A nanobody against an archaeal nascent polypeptide-associated complex protein

The nanobody covered a largely helical surface near the C-terminus of the nascent polypeptide-associated complex protein from Euryarchaeota. Small and aliphatic side chains made up the middle of this patch, with charged residues around its edges. All structures were models, and each verdict on whether binding rose, fell or held came from computation, not measurement.

Target sequence (possibly one domain of the protein): MFDQKKMRKLMKRAGVKMTEIEAEEVIIKTPDEEYVFKNPDVAVISAAGQKTFQLSGNYITRRRKKEIPEKDIKLVAERANCTAEEAEKSLREAEGDIAAAILQLTKE

Starting nanobody, numbered sequentially rather than by an antibody scheme: QVQLQESGGGLVQAGGSLRLSCAASGNTSGIKYMGWYRQAPGKEREFVAGINGDATRYADSVKGRFTISRDNAKNTVYLQMNSLKPEDTAVYYCAALDDRTLTPYWGQGTQVTVSS

Predicted complex (target, then binder):
């Protein structure tokens, strides 16, 4: 088991700086999922003008919530003659499909 | 102008199956979204299933039992309804929206009755 204090001194002499980040949570967002780390170990290693982040710890995976563009909300609200809140709700129920959202609001 | 014509409704026993069809005619070049909606007596019209290109979407109450599909060469959308329940009894409407004009089109509806 190597001495971390001694290792930091050796890295400093070689021009490598290591800094720890006290992170409560780290979230990695992909197009479909999120990796959520609670209280992970995060270190920043600086060498030769480059920074590398090392992340370790336990994580869970969850599905990402869909985001509705503001421009789509405005379009649906104008075309369906409704409030922005009604347009956003319809778009969420339609999973972002503008045509489906408009049809839902103008049914009848 | 687009015209939608539903067919395939009828009376069926609980647990049975029906296949609805909706043929689109007229100027269909702007029609990408097509969907199925239903209205039970005394209730508001509700979404059942929709198709836009390859993307399909279903109401929670029909997931796993109903399948929407489309034949683009025939401008026809289908709703395969399996494991039918009395709660599925309604008039089923086909709908489409023109992408350019944002004009909605509705069919006249076809009755589906599921007896227990």

At the start, binder residues Tyr33, Ala95, Leu97 and Trp106 surrounded target Leu103. Binder Asn52 and Arg57 reached the target stretch from Glu93 to Asp97, while binder Leu102 lay against target Arg79 and Ile102. Each mutant was made from the best design so far, the current lead, and compared with it. All mutations were in the binder.

The first mutant, Arg57Tyr in CDR2 with Ala96Ser and Leu102Ser in CDR3, scored far below the starting design. Arg57 had hydrogen-bonded to the backbone of target Glu93 and Ala94, which a stiff tyrosine might not reproduce, and serine offered little of Leu102's nonpolar surface. No reliable binding pose emerged, so the new contacts were unknown.

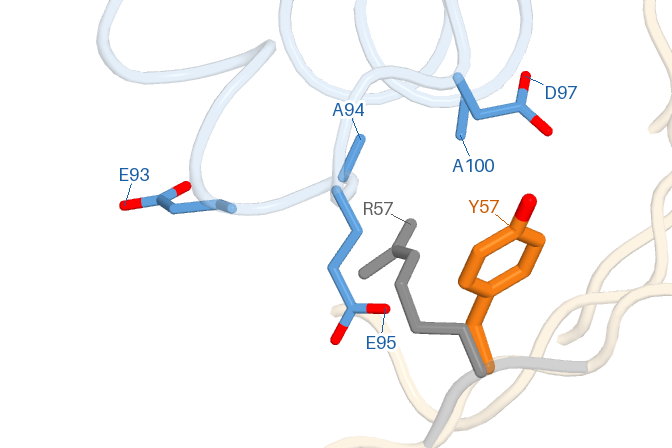
Arg57Tyr laid onto the earlier pose near target Glu93, Ala94 and Glu95, with the old side chain gray, the new one orange and target residues blue. Each close-up shows one of several predicted models, with close polar atoms joined by dashes; the text counts only contacts that most of the models share.

Arg57Ala, combined with Leu97Asp and Leu102Ile in CDR3, gave much lower predicted affinity. The complex could not be modelled with confidence. Leu97 had rested on target Ala99, Ile102 and Leu103, a nonpolar spot where a carboxylate would be costly to bury, and alanine could not replace the hydrogen bonds of Arg57.

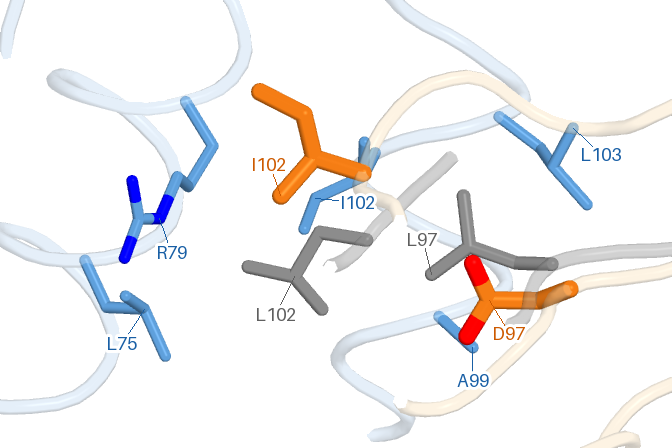
Leu102Ile and Leu97Asp laid onto the earlier pose by target Arg79, Ala99, Ile102 and Leu103.

Tyr33Lys in CDR1, with Ala95Asp and Leu102Pro in CDR3, was predicted to be severely damaging. Tyr33 and Ala95 had both touched target Leu103, so charges there probably suited it poorly, while proline may have distorted the loop. The mutant had no dependable pose to separate these effects.

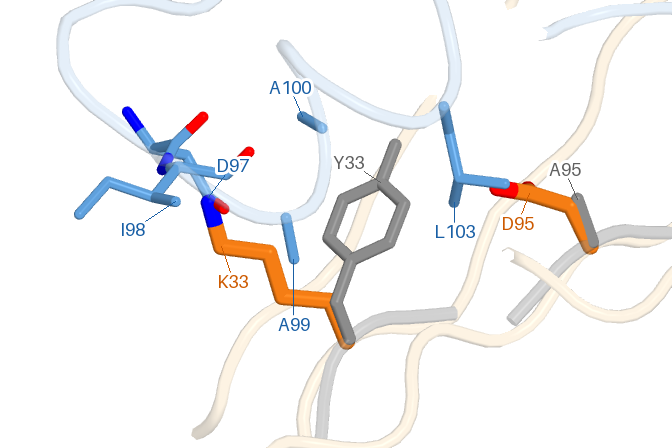
Tyr33Lys and Ala95Asp laid onto the earlier pose near target Ala99, Ala100 and Leu103.

With Tyr33Val, Arg57Thr and Leu97Asn, predicted binding was far weaker. Its placement on the target was uncertain. Valine would cover less of target Ala99, Ala100 and Leu103 than the ring had, asparagine brought an amide to the same nonpolar face, and threonine lacked arginine's reach.

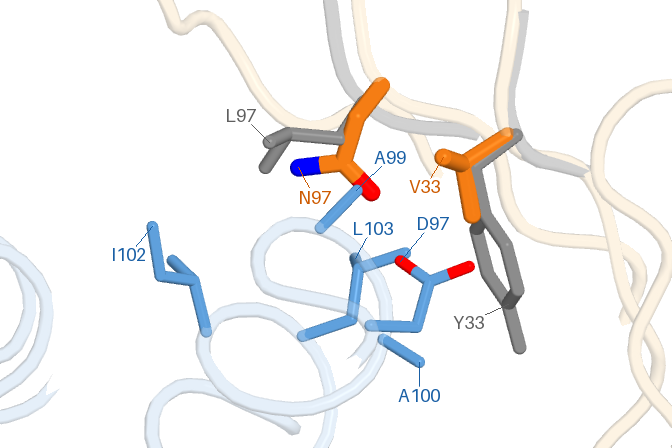
Leu97Asn and Tyr33Val laid onto the earlier pose beside target Ala99, Ala100, Ile102 and Leu103.

Asn52Ser, Arg57Tyr and Ala96Gly together came out far behind in the prediction. Both CDR2 mutations replaced hydrogen-bonding residues, Asn52 having bonded to target Asp97. Ala96 had only grazed target Leu103, though glycine might have loosened CDR3. No convincing pose was found.

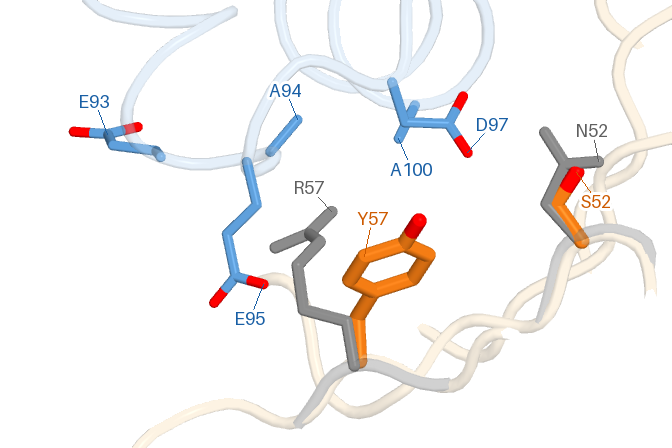
Arg57Tyr and Asn52Ser laid onto the earlier pose near target Glu93, Glu95 and Asp97.

Tyr33Asn on its own scored far below the starting design. This single mutation was enough to leave the pose unresolved. The broad ring had covered target Ala99, Ala100 and Leu103, and a short polar amide was presumably a poor substitute on that surface.

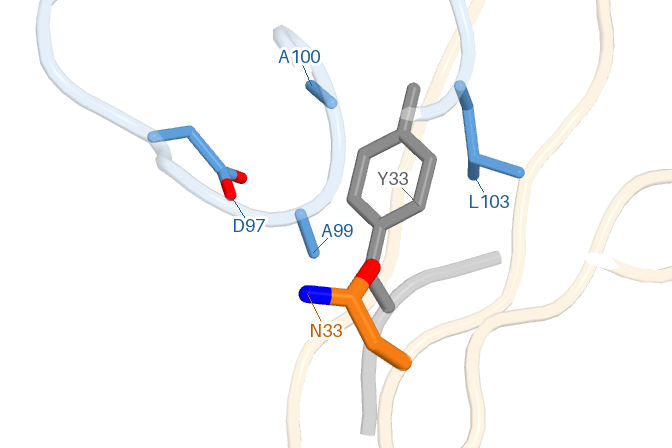
Tyr33Asn with target Asp97, Ala99, Ala100 and Leu103.

Tyr105Leu, in CDR3, raised predicted affinity and became the current lead. Neither residue made steady contact with the target. Elsewhere, binder Arg57 lost its hydrogen bond to the backbone of target Ala94, and binder Leu102 left target Ile102. The contacts did not explain the gain, which may have come from an effect on the loop's shape.

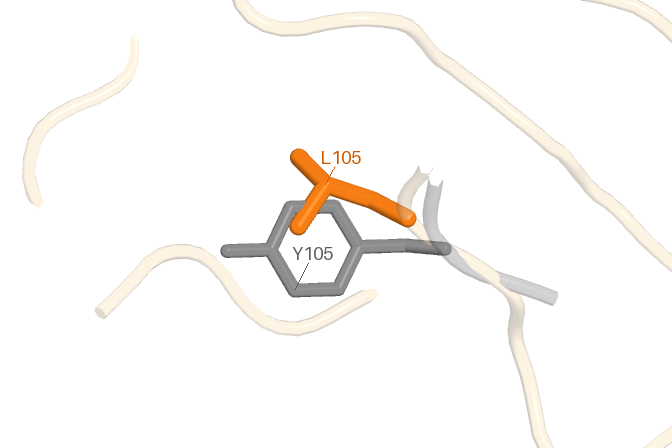
Tyr105Leu, with no target residue close enough to be drawn.

The combination of Asn52Arg, Leu97Phe and Leu102Met came out ahead in the prediction, and all three were carried forward. Arg52 formed a salt bridge with target Asp97 in place of a hydrogen bond. Phe97 set a larger nonpolar side chain on target Ala99 and Ile102, and flexible Met102 kept leucine's contacts with target Leu75 and Arg79. Binder Pro104 also met target Leu103, binder Arg45 hydrogen-bonded to the backbone of target Thr106, and binder Trp106 moved from target Lys107 to Thr106. No one mutation could be given the credit.

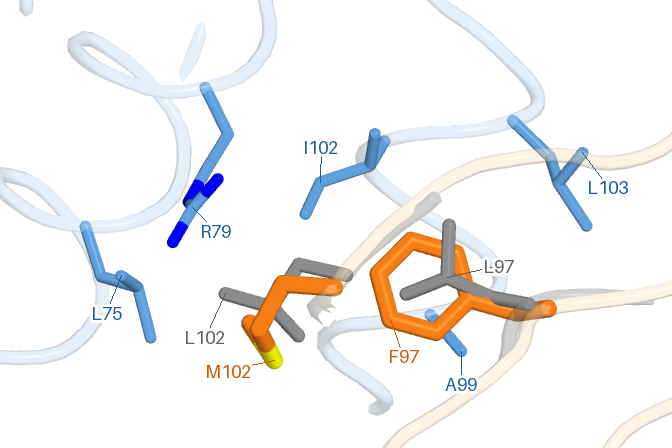
Leu97Phe and Leu102Met among target Leu75, Arg79, Ala99, Ile102 and Leu103.

Predicted affinity fell steeply with Arg52Lys, Met102Asp and Pro104His. Lysine kept the charge that had paired with target Asp97, but aspartate gave up methionine's nonpolar contact with target Leu75, and histidine replaced the rigid proline beside target Leu103. Without a trustworthy pose, it was unclear which mattered most.

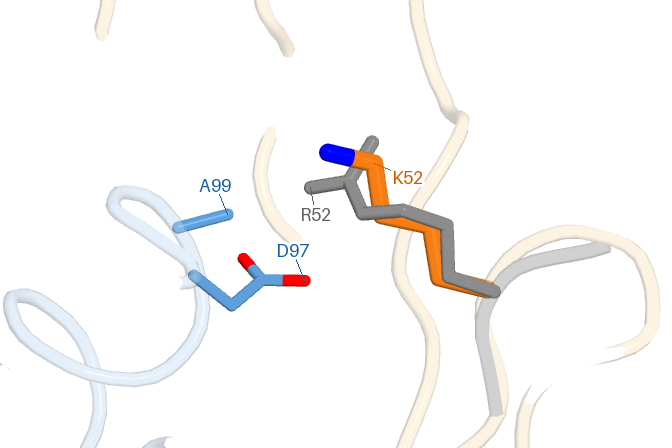
Arg52Lys laid onto the earlier pose near target Asp97 and Ala99.

Tyr33Phe, Arg57Leu and Met102Ser scored far below the current lead. Phenylalanine preserved the ring, whereas leucine could not hydrogen-bond to the backbone of target Glu93 and serine would cover little of target Leu75 and Arg79. The model settled on no firm pose, and the result said little about the tyrosine hydroxyl alone.

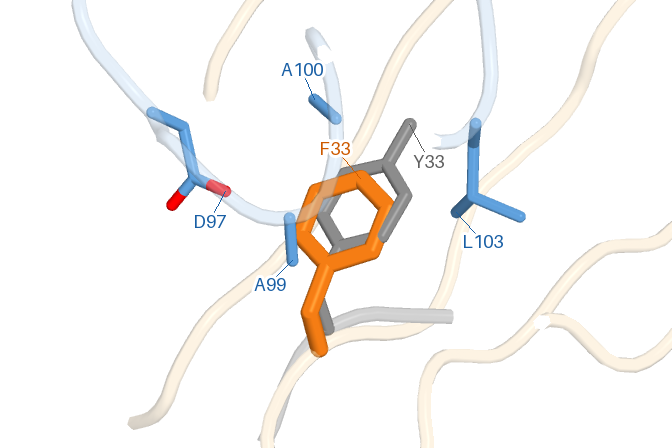
Tyr33Phe beside target Asp97, Ala99, Ala100 and Leu103.

Gly30Ser in CDR1, the reversion Arg52Asn and Ala95Ser were predicted to be advantageous together, and this mutant became the current lead. Asn52 returned to a hydrogen bond with target Asp97, so the salt bridge was not required. Ser95 stayed against target Leu103, and position 30 had no steady target contact before or after. Framework Tyr37 of the binder gained hydrogen bonds to the side chain and backbone of target Gln104, and binder Tyr33 reached target Asp97, while the contacts of binder Arg45 and Trp106 with target Thr106 were lost. A small shift in how the nanobody sat may have underlain the gain.

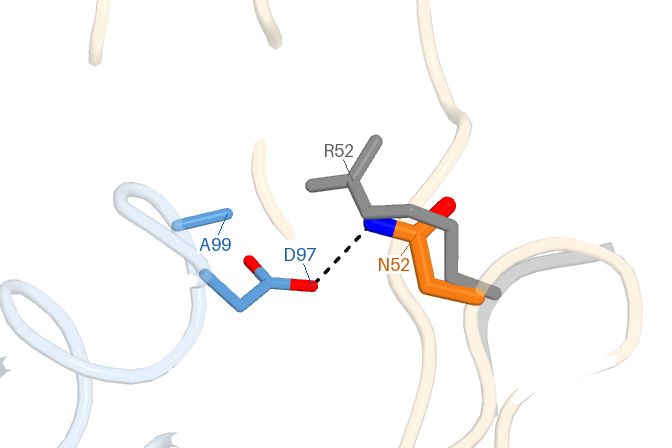
Arg52Asn next to target Asp97 and Ala99.

Asn52Tyr, with Ser95Asn and Thr101His in CDR3, made predicted binding much weaker. All three enlarged a side chain, and no well-supported pose remained. Crowding was plausible at position 52, by target Asp97, and at position 95, against target Leu103. Thr101 had only brushed target Arg79.

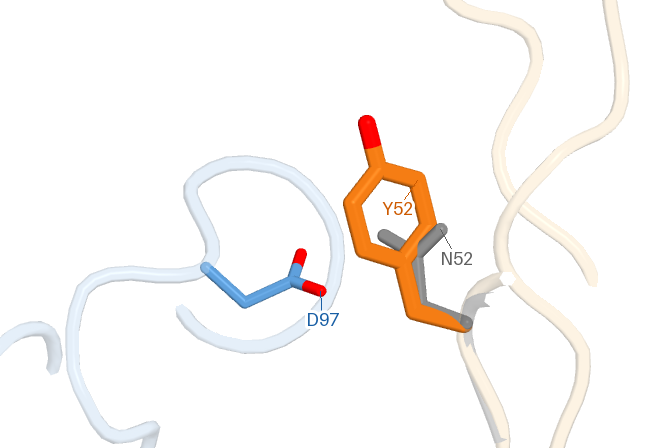
Asn52Tyr laid onto the earlier pose beside target Asp97.

Asn52Thr, Ser95Ala and Thr101Gln finished far behind the current lead in the prediction. The local contacts survived: Thr52 hydrogen-bonded to target Asp97, Ala95 touched target Leu103, and Gln101 skimmed target Arg79. However, binder Tyr37 lost its hydrogen bonds to target Gln104 and binder Tyr33 left target Asp97, while binder Arg45 regained the backbone of target Thr106. This reversed much of the earlier rearrangement, which may have contributed to the drop.

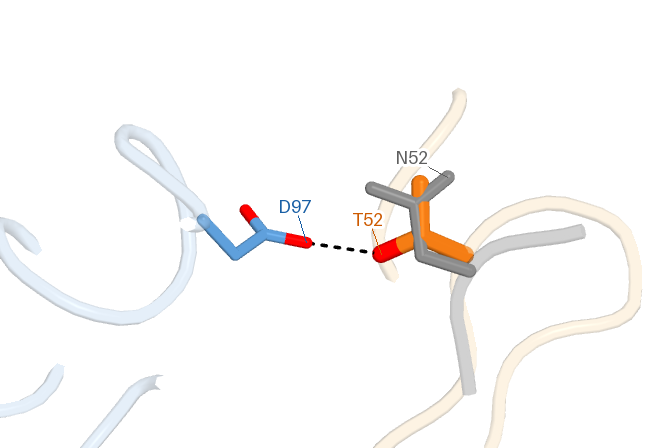
Asn52Thr beside target Asp97.

For Arg57Lys, Ser95Ala and Met102Gly, predicted affinity was much lower. The pose was uncertain. Lysine kept a positive charge near target Glu95 but lacked arginine's flat hydrogen-bonding group, and glycine left no side chain to meet target Leu75 and Arg79. Alanine at 95 had been present in earlier leads and seemed a less likely sole cause.

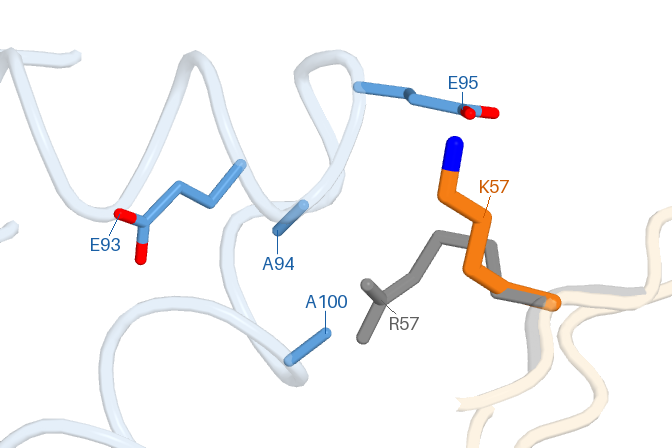
Arg57Lys laid onto the earlier pose near target Glu93, Ala94 and Glu95.

The CDR3 set Ser95Ile, Thr101Tyr and Met102Tyr was predicted to be highly damaging. No credible complex was obtained. Branched isoleucine may have been too large for serine's place against target Leu103, and the two rings may have crowded the area around target Leu75 and Arg79.

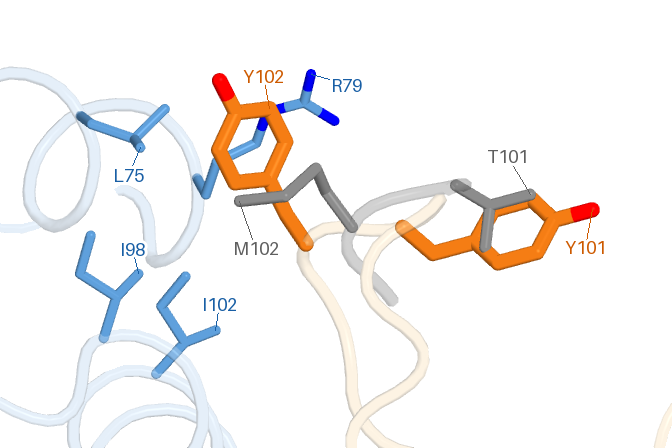
Met102Tyr and Thr101Tyr laid onto the earlier pose by target Leu75, Arg79 and Ile102.

The single mutation Phe97Thr scored far below the current lead. Phe97 had spanned target Ala99, Ile102 and Leu103, and without it the nanobody could not be placed reliably. Threonine was probably too small and polar for this patch, consistent with the poor predictions for mutants carrying aspartate or asparagine there.

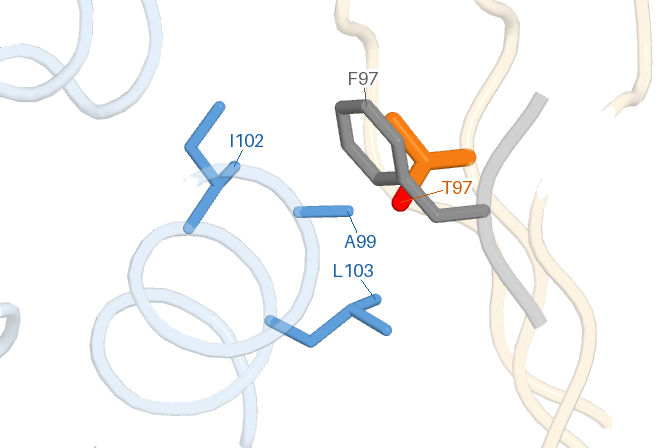
Phe97Thr against target Ala99, Ile102 and Leu103.

Predicted binding weakened sharply with Asn52Tyr, Ala96Ile and Met102Trp. Each added bulk, beside target Asp97, at the edge of target Leu103, and against target Leu75 and Arg79, respectively. Overfilling was a reasonable guess, but there was no dependable pose to confirm it.

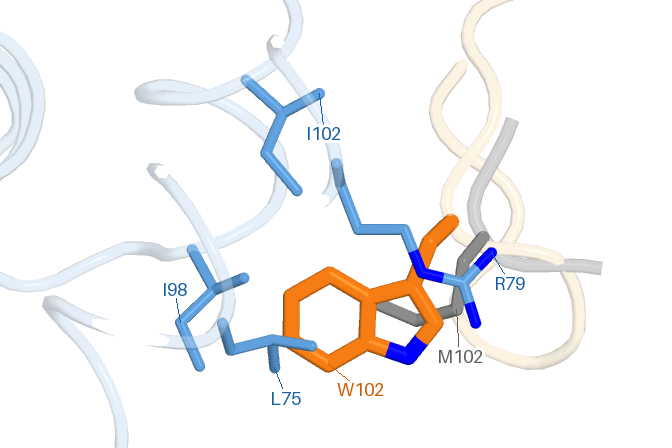
Met102Trp laid onto the earlier pose near target Leu75, Arg79 and Ile102.

Ser30Gly, Phe97Leu and Leu105Tyr, all returns to starting residues, came out far behind in the prediction. Only position 97 had steadily touched the target, where leucine would offer less surface than phenylalanine. The pose became uncertain even though the starting design had docked with these same residues, so their effect probably depended on the rest of the sequence.

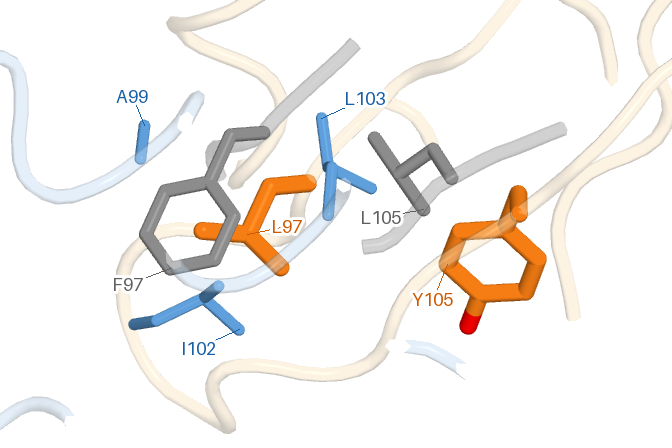
Phe97Leu and Leu105Tyr, with target Ala99, Ile102 and Leu103.

The best design overall was the lead produced by Gly30Ser, Arg52Asn and Ala95Ser. It differed from the start by Gly30Ser, Ala95Ser, Leu97Phe, Leu102Met and Tyr105Leu. Its predicted binding was far stronger than the starting design's, although the modelled interface was only moderately confident.

Final sequence: QVQLQESGGGLVQAGGSLRLSCAASGNTSSIKYMGWYRQAPGKEREFVAGINGDATRYADSVKGRFTISRDNAKNTVYLQMNSLKPEDTAVYYCSAFDDRTMTPLWGQGTQVTVSS

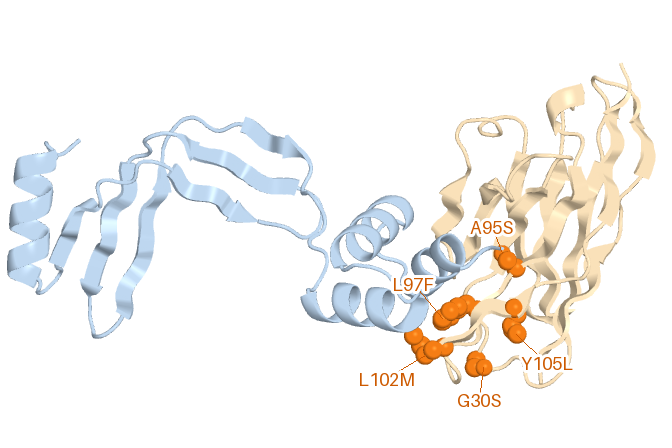
The whole final complex, with the target pale blue, the binder pale orange and side chains that differ from the start as orange spheres.

The predictions favored broad nonpolar cover of target Ala99, Ala100, Ile102 and Leu103. Binder Tyr33 and Phe97 supplied it, and replacing either alone with a small polar residue was heavily penalized. Around target Leu103, the best design also had a small residue at binder position 95, together with Pro104 and Trp106. Leucine or methionine at binder position 102 suited target Leu75 and Arg79, and leucine was preferred to tyrosine at 105 despite making no steady contact.

At the rim, the predictions favored hydrogen-bonding partners: binder Asn52 or Arg52 for target Asp97, binder Arg57 for the backbone of target Glu93, and, in the best design, binder Tyr37 for target Gln104. They argued against charges on the nonpolar center, larger residues than serine at 95, very small or aromatic residues at 102, and any replacement of Arg57. Those warnings came from combined mutations and were less certain than the evidence for positions 33 and 97.